Substitutions in a minibinder against a winged helix-turn-helix regulator

The surface covered by this binder combined a set of strands, the neighbouring loops and a helix near the end of the target chain, with charged side chains lying among hydrophobic ones. The target was a winged helix-turn-helix transcriptional regulator from Spirochaetota, possibly a single domain of it, and the binder was a helical protein of 90 residues. The structures and binding outcomes that follow were all computed predictions, and none was measured.

Target sequence: MSDASYLLKELISKFKLFSDETRLKIYSLLLIHPDGLFVCEISSLLAVPFYNVSKHLKELRKERLIEERRVGKYTLYFPIYENNKSDFNLLLKLIENLKDKIIDIPIYQIERIVENRSLSLNSLCKNVKDK

Starting binder: MSVFEDMREAVRRDRDPENRRRARAFAREALESGDARRILREFREVARRRGGLRGLMHALNWLIAEARVEGRDVDEAIREFARELLRELR

Co-folded model of the target and the binder:
């Protein structure tokens, strides 16, 4: 493998991934609730437009930090547990340790939105598609 | 593909006997408990430390999300998963 040039590009890419405040918040929120959240739930909890959340989730998935599963017409996103041997390892540990300071949302708010999915998810996702 | 196909694939891929023991213990406790969500929460902590359990956790997360979207009883969904998991671990 080509050495210094390739490593430098990878390092820059990894720091750029988390240099965006919104993307860092999205990842941190998924670490707080690792059994998964839909795009509209993330959008509602962070007060960030659906399109922006979806774009950041695509970037996180491309870097293999999150996975997705289809649930009806919605897509569930959750963090990958096994990614502790990457070059990201120390950075990911830092974010994990700081997630509750990065996200200032009480746990009961997250749990309430999740528990009420059968009643609220369609309303929450009105006029947008949750892929 | 279904949650249970995901679960069966995860069990087939993981050859670590300790992971199988922990998965079996989870399933038995979930079936005994009146609070299957607590048992799942404890199992998640184990799975964080054991990467081979990732596939099972993803299947469980998927199942719970389906149950919540459909308004089904989450504890019963976890117990259904637990019954199928014990069959697969036989």
């Amino acid at each position: 493998m080509s050495d210094a040039s390739y490593l430098l590009k990878e390092l820059i890419s990894k720091f750029k991934l988390f240099s965006d405040e919104t993307r860092l918040k999205i990842y941190s929120l998924l670490l707080i609730h690792p059994d998964g959240l839909f795009v509209c739930e993330i959008s509602s909890l962070l007060a960030v437009p659906f399109y922006n959340v979806s774009k950041h989730l695509k970037e996180l998935r491309k870097e293999r930090l999150i996975e997705e599963r289809r649930v009806g017409k919605y897509t569930l996103y959750f963090p990958i547990y096994e990614n502790n041997k990457s070059d990201f390892n120390l950075l990911l540990k830092l974010i994990e340790n700081l997630k509750d300071k990065i996200i200032d949302i009480p746990i009961y708010q997250i749990e309430r939105i999740v528990e009420n999915r059968s009643l609220s998810l369609n309303s929450l996702c009105k006029n947008v598609k949750d892929k | 593909m279904s949650v249970f196909e995901d679960m069966r694939e995860a069990v087939r891929r993981d050859r670590d006997p300790e992971n199988r023991r922990r998965a079996r213990a989870f399933a038995r406790e979930a079936l005994e408990s009146g609070d299957a969500r607590r048992i799942l929460r404890e199992f998640r902590e184990v799975a964080r430390r054991r990467g081979g359990l990732r596939g099972l956790m993803h299947a469980l997360n998927w199942l719970i999300a389906e149950a919540r979207v459909e308004g089904r009883d989450v504890d019963e969904a976890i117990r259904e998963f637990a019954r199928e998991l014990l069959r697969e671990l036989r």

The binder's fourth helix supplied most of the starting contacts, running from R54 to V69 across the target's strands and loops and meeting the target helix at R68. The first helix contributed D6, and the third R44 and R48. Each variant was made from the running best, initially this design, and compared with it. Substitutions always refer to the binder.

1. With H58S and N61K, the variant was expected to be a much weaker binder and had no reliable bound structure. Binder H58 had hydrogen-bonded to target E67 and rested against target F78, while binder N61 had hydrogen-bonded to the backbone of target P34 and touched D35. Serine is probably too short to replace the histidine ring, but the pair could not separate the two effects.

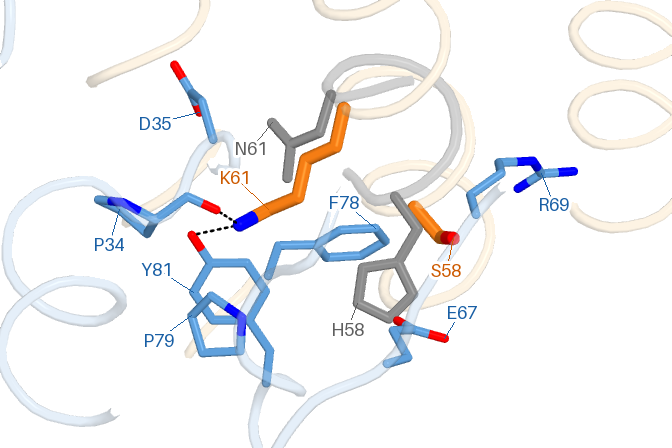
H58S and N61K near target P34, D35, E67 and F78, with old side chains in gray, new ones in orange and target residues in blue. The close-ups each come from a single predicted structure, whose polar contacts are dashed; the text follows the consensus of the predictions, so the two can differ.

2. N61R together with G71R was also expected to bind far more weakly. Arginine replaced the compact amide beside target P34, and another replaced a loop glycine that had only grazed target S118. Either could have crowded the interface, but no dependable placement emerged to show it.

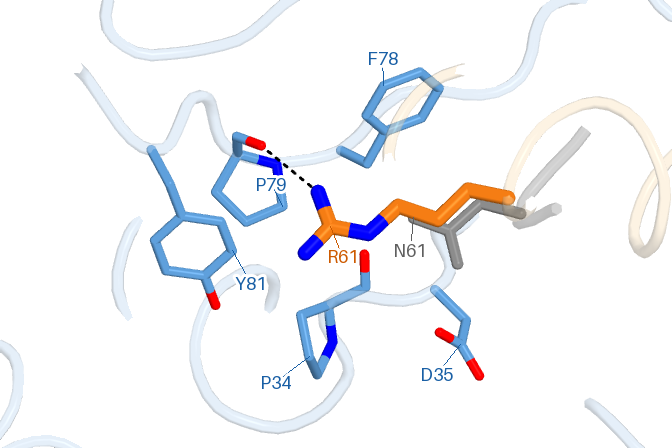
N61R beside target P34, D35, F78 and Y81.

3. W62L gave what was expected to be a weaker binder. The tryptophan had lain against target R69 and hydrogen-bonded to the backbone of target R70. Leucine kept the packing but has no counterpart to the indole NH, and binder V69 also lost touch with target V71. The ring seemed to serve as both a broad surface and a donor.

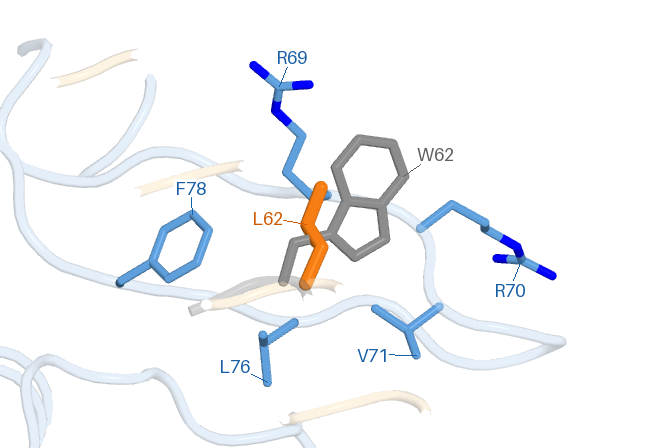
W62L among target R69, R70, V71, L76 and F78.

4. On its own, N61K was enough to make a much weaker binder in the prediction, with no trustworthy bound arrangement. Lysine might have looked a natural partner for target D35, but the site apparently suited a short amide, able to reach the backbone of target P34, better than a long cation. This substitution could have accounted for the first result without H58S.

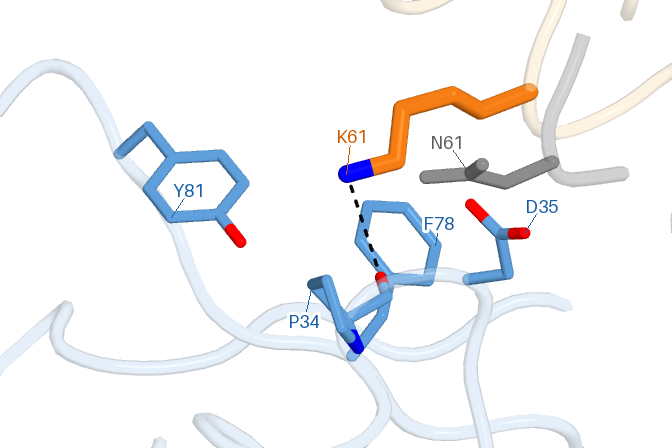
N61K near target P34, D35, F78 and Y81.

5. A much weaker binder was expected from N61R with V69L, and its placement was again uncertain. Binder V69 had nestled against target F38 and V71, where leucine would preserve the hydrophobic character but add length. Since a long cation also occupied position 61, the leucine could not be judged separately.

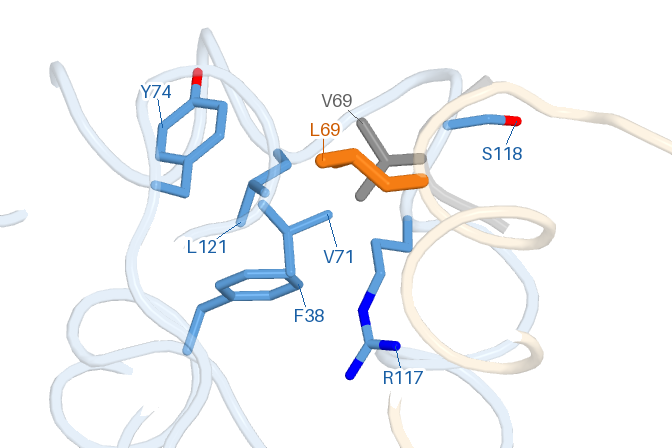
V69L near target F38, V71, Y74 and R117.

6. The single substitution E70I was expected to weaken binding sharply and left no credible model of the complex. Binder E70 had made no persistent contact with the target, so the contacts did not explain this. A β-branched hydrophobic residue may have disturbed the end of the fourth helix.

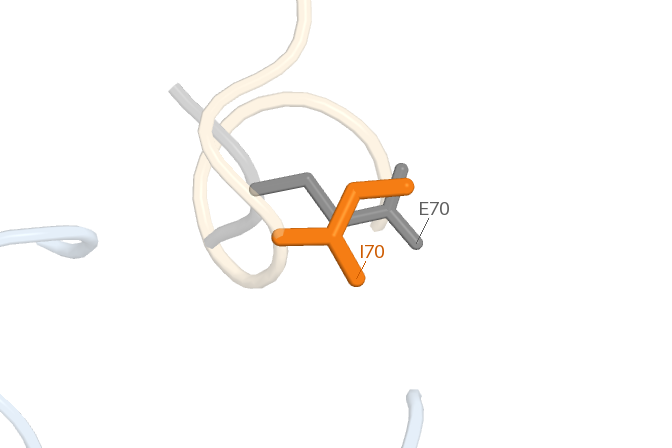
E70I, with no target residue close enough to be drawn.

7. Combining R48E with G52A produced a variant expected to bind much more weakly, whose position on the target was unresolved. Binder R48 had leaned on target Y81 and formed a salt bridge with target E96, so glutamate would turn attraction into repulsion. Binder G52 had just brushed target E82, and an added methyl group there may also have mattered.

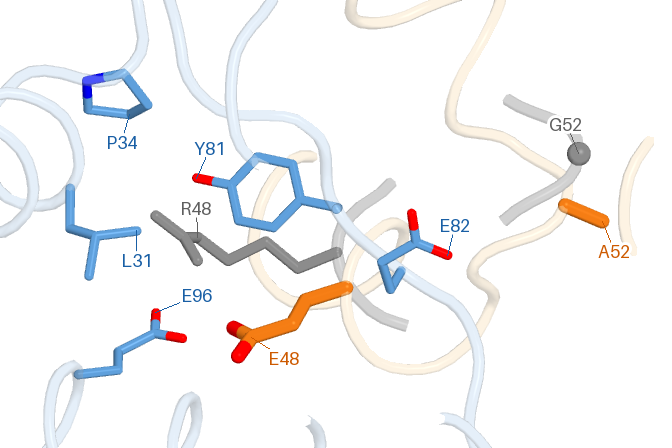
R48E and G52A near target P34, Y81, E82 and E96.

8. R48E paired with R54K was expected to be a weaker binder. Binder E48 lost the bridge to target E96 and scarcely reached target Y81. Binder K54 lay against target Y81 and E82, giving up the arginine's bridge to target E67, and binder R44 stopped packing against target D35. The loss of charge pairs was a plausible cause, though neither substitution was isolated.

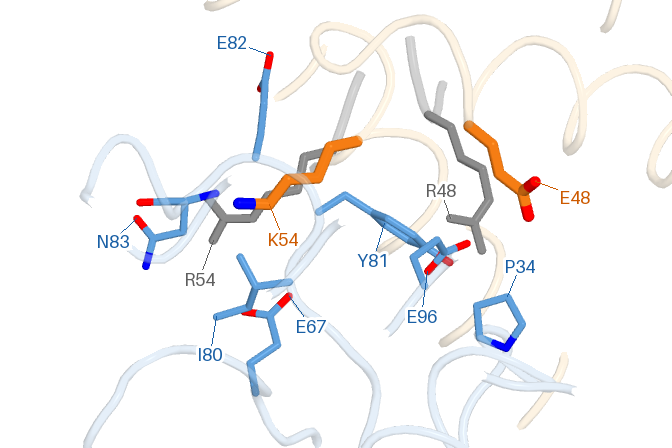
R48E and R54K near target E67, Y81, E82 and E96.

9. For G71Y, the expectation was a far weaker binder, with no convincing bound structure. The glycine had sat in a binder loop at the edge of target S118. It can adopt backbone angles that other residues find costly, so tyrosine may have strained the turn or been too bulky beside the target helix.

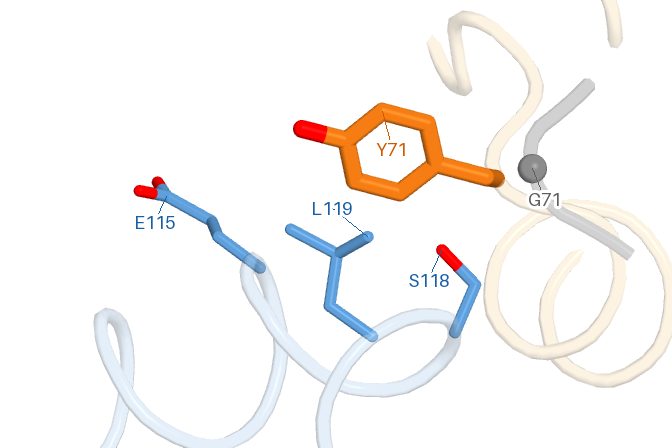
G71Y beside target E115, S118 and L119.

10. V69R and E70D together were expected to make a much weaker binder, and the complex could not be placed reliably. Arginine brought a charge to the hydrophobic patch at target F38 and V71, while aspartate, less favorable in helices, shortened a side chain with no lasting target contact. Either might have been responsible.

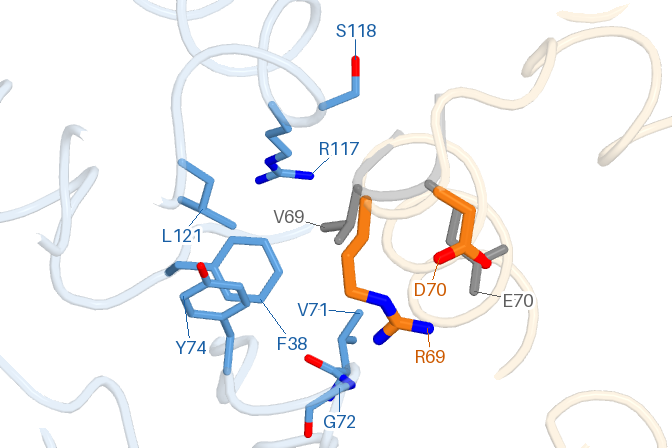
V69R and E70D, laid onto the earlier design's pose, near target F38, V71, Y74 and R117.

11. D6E with L40Y was expected to be a stronger binder and became the running best. Binder E6 preserved the salt bridge to target R69 with a longer side chain. Binder L40 had lacked a steady contact, whereas the tyrosine hydrogen-bonded to target D35. The new bond may have helped, as may glutamate's greater preference for helices, but the gain belonged to the pair.

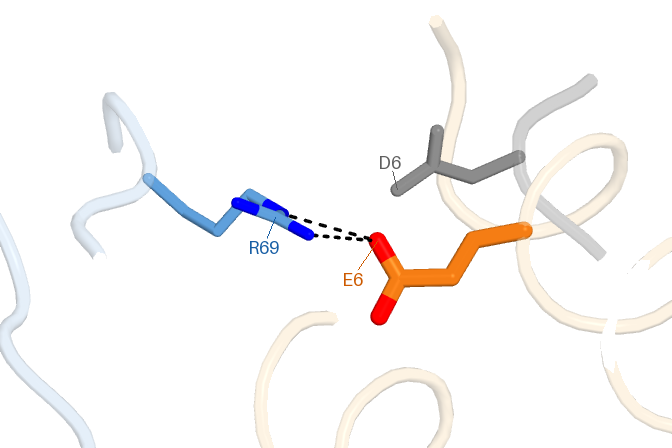
D6E beside target R69.

12. E6P was expected to bind much more weakly than the new running best. The salt bridge to target R69 disappeared, and a new contact between binder V69 and target R117 evidently did not compensate. Proline both removes the charge and can distort a helix, so the cost may have gone beyond the missing bridge.

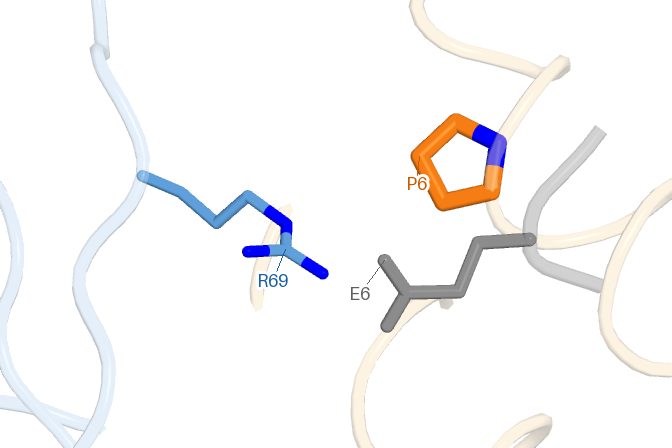
E6P beside target R69.

13. R13L left the expected binding about the same, and the running best was retained. Neither side chain engaged the target consistently from this spot in the binder's first helix, which fitted the indifference to losing a charge.

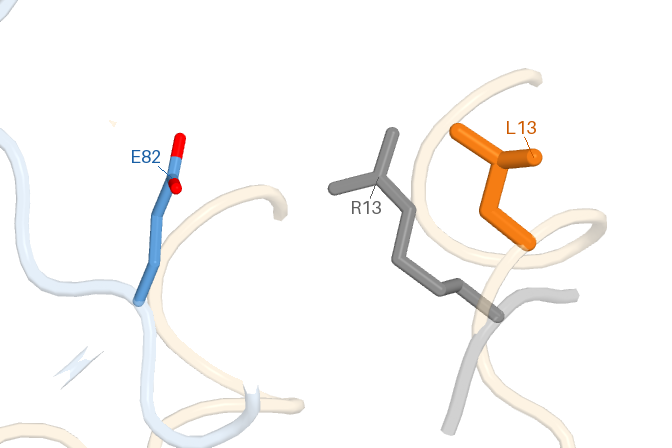
R13L with target E82.

14. A weaker binder was expected when Y40R was joined by G71H. Binder R40 exchanged the tyrosine's hydrogen bond to target D35 for a salt bridge. Binder H71 packed against target S118 and hydrogen-bonded to its backbone, but the backbone bond between binder R68 and that serine was lost. The new contacts may have displaced a more useful one, although the two substitutions were not separated.

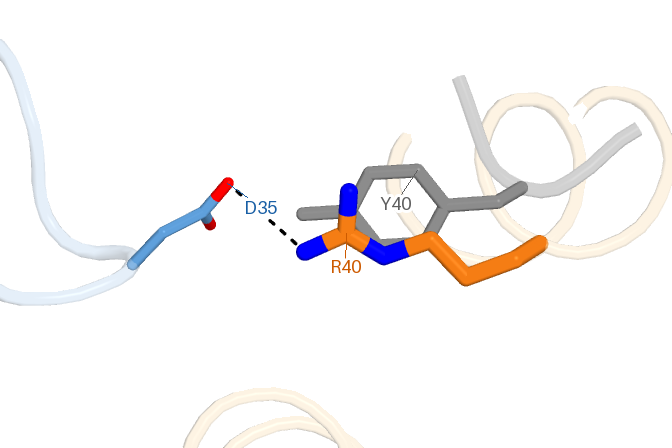
Y40R beside target D35.

15. With R68S, the variant was expected to be about as strong a binder, and it was not carried forward. The arginine had stretched along target V114, E115 and R117. Serine gave up that packing, hydrogen-bonded to target R117 and retained the backbone bond to target S118. The long side chain thus appeared dispensable.

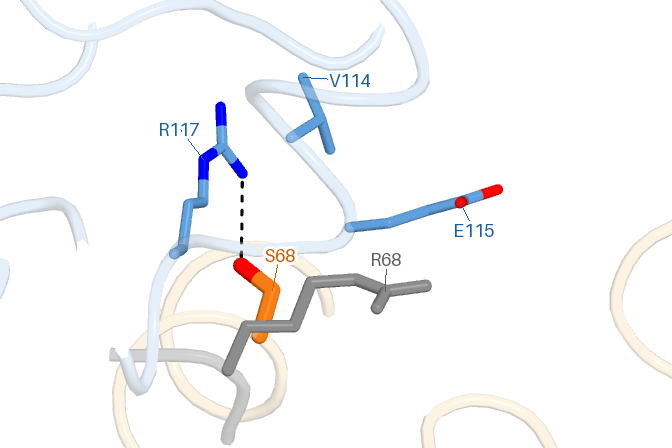
R68S near target V114, E115 and R117.

16. R68A yielded a binder expected to be stronger, and it took over as the running best. Alanine made only glancing contact with target R117 and S118. Elsewhere, binder R48 gained a salt bridge to target D35, while binder Y40 lost its hydrogen bond there. Removing a positive charge beside target R117 may have helped, but serine had done that too, so alanine's preference for helices or the rearrangement around D35 may have made the difference.

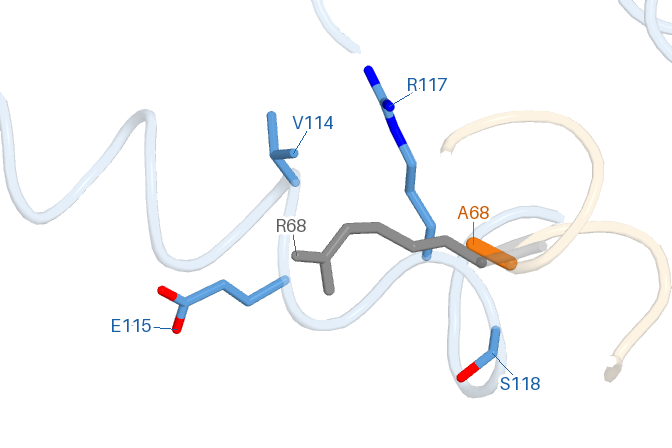
R68A near target V114, E115, R117 and S118.

17. E66V with A68Q was expected to be a stronger binder still, and both were carried forward. Binder V66 packed against target V71 as the glutamate had, now offering a hydrophobic partner. Binder Q68 hydrogen-bonded to the backbone of target V114 and to target R117, against which it also packed. A neutral amide can donate and accept hydrogen bonds without repelling arginine. Both changes looked suitable, and neither could claim the gain alone.

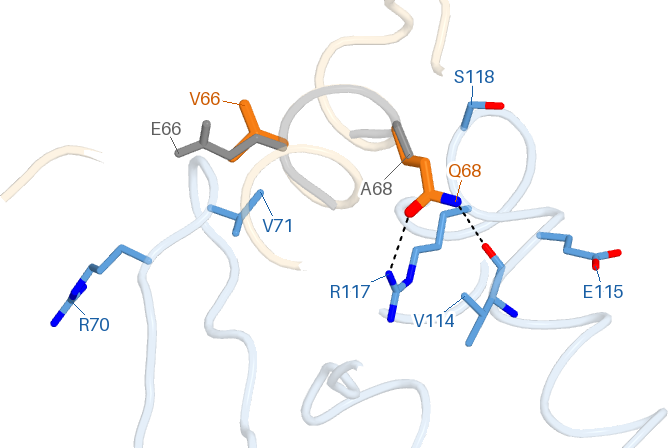
E66V and A68Q near target V71, V114, R117 and S118.

18. D14L and R54H made no appreciable difference to the expected binding, so the running best stayed. Binder position 14, in a loop, had no stable target contact either way. By this stage binder R54 was resting on target Y81 instead of bridging to target E67, and histidine preserved that packing. Binder Y40 regained its hydrogen bond to target D35 without a net benefit.

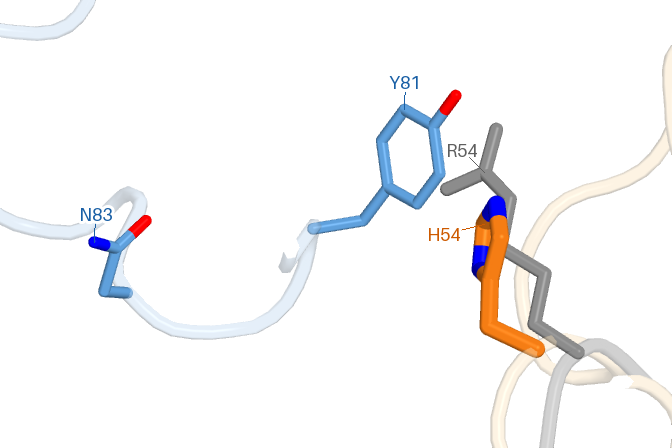
R54H near target Y81 and N83.

The best design overall was variant 17, which differed from the start by D6E, L40Y, E66V and R68Q. It was expected to be a much stronger binder than the starting design, and its interface was modelled with confidence.

Final binder: MSVFEEMREAVRRDRDPENRRRARAFAREALESGDARRIYREFREVARRRGGLRGLMHALNWLIAVAQVEGRDVDEAIREFARELLRELR

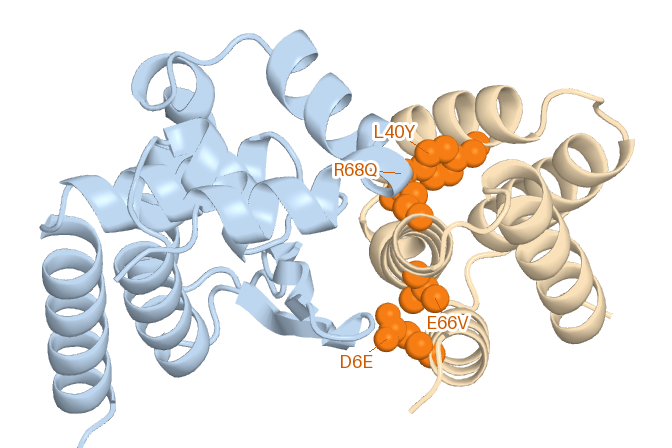
The whole final complex, with the target in pale blue, the binder in pale orange and side chains that differ from the start as orange spheres.

For this target, the predictions favored an interface carried by the binder's fourth helix. Tryptophan at 62 lay on target R69 and bonded to the R70 backbone, and a compact asparagine at 61 sat against target D35. Binder H58 met target E67 and F78, though its importance was never tested alone. Small hydrophobic binder residues, A65, V66 and V69, covered target L76, V71, F38 and Y74. At 68, beside target R117, alanine was preferred to arginine, and glutamine did better again in company with V66.

Around that helix, the predictions favored an acidic residue at 6 facing target R69, and designs that kept R44 and R48 near target D35. Tyrosine at 40 arrived with a gain, but its hydrogen bond did not persist. The changes to avoid were a long cation at 61, leucine at 62, proline at 6, isoleucine at 70 and a bulky replacement for G71. Glutamate at 48 and larger residues at 69 appeared only in unfavorable pairs, so the case against them was less certain.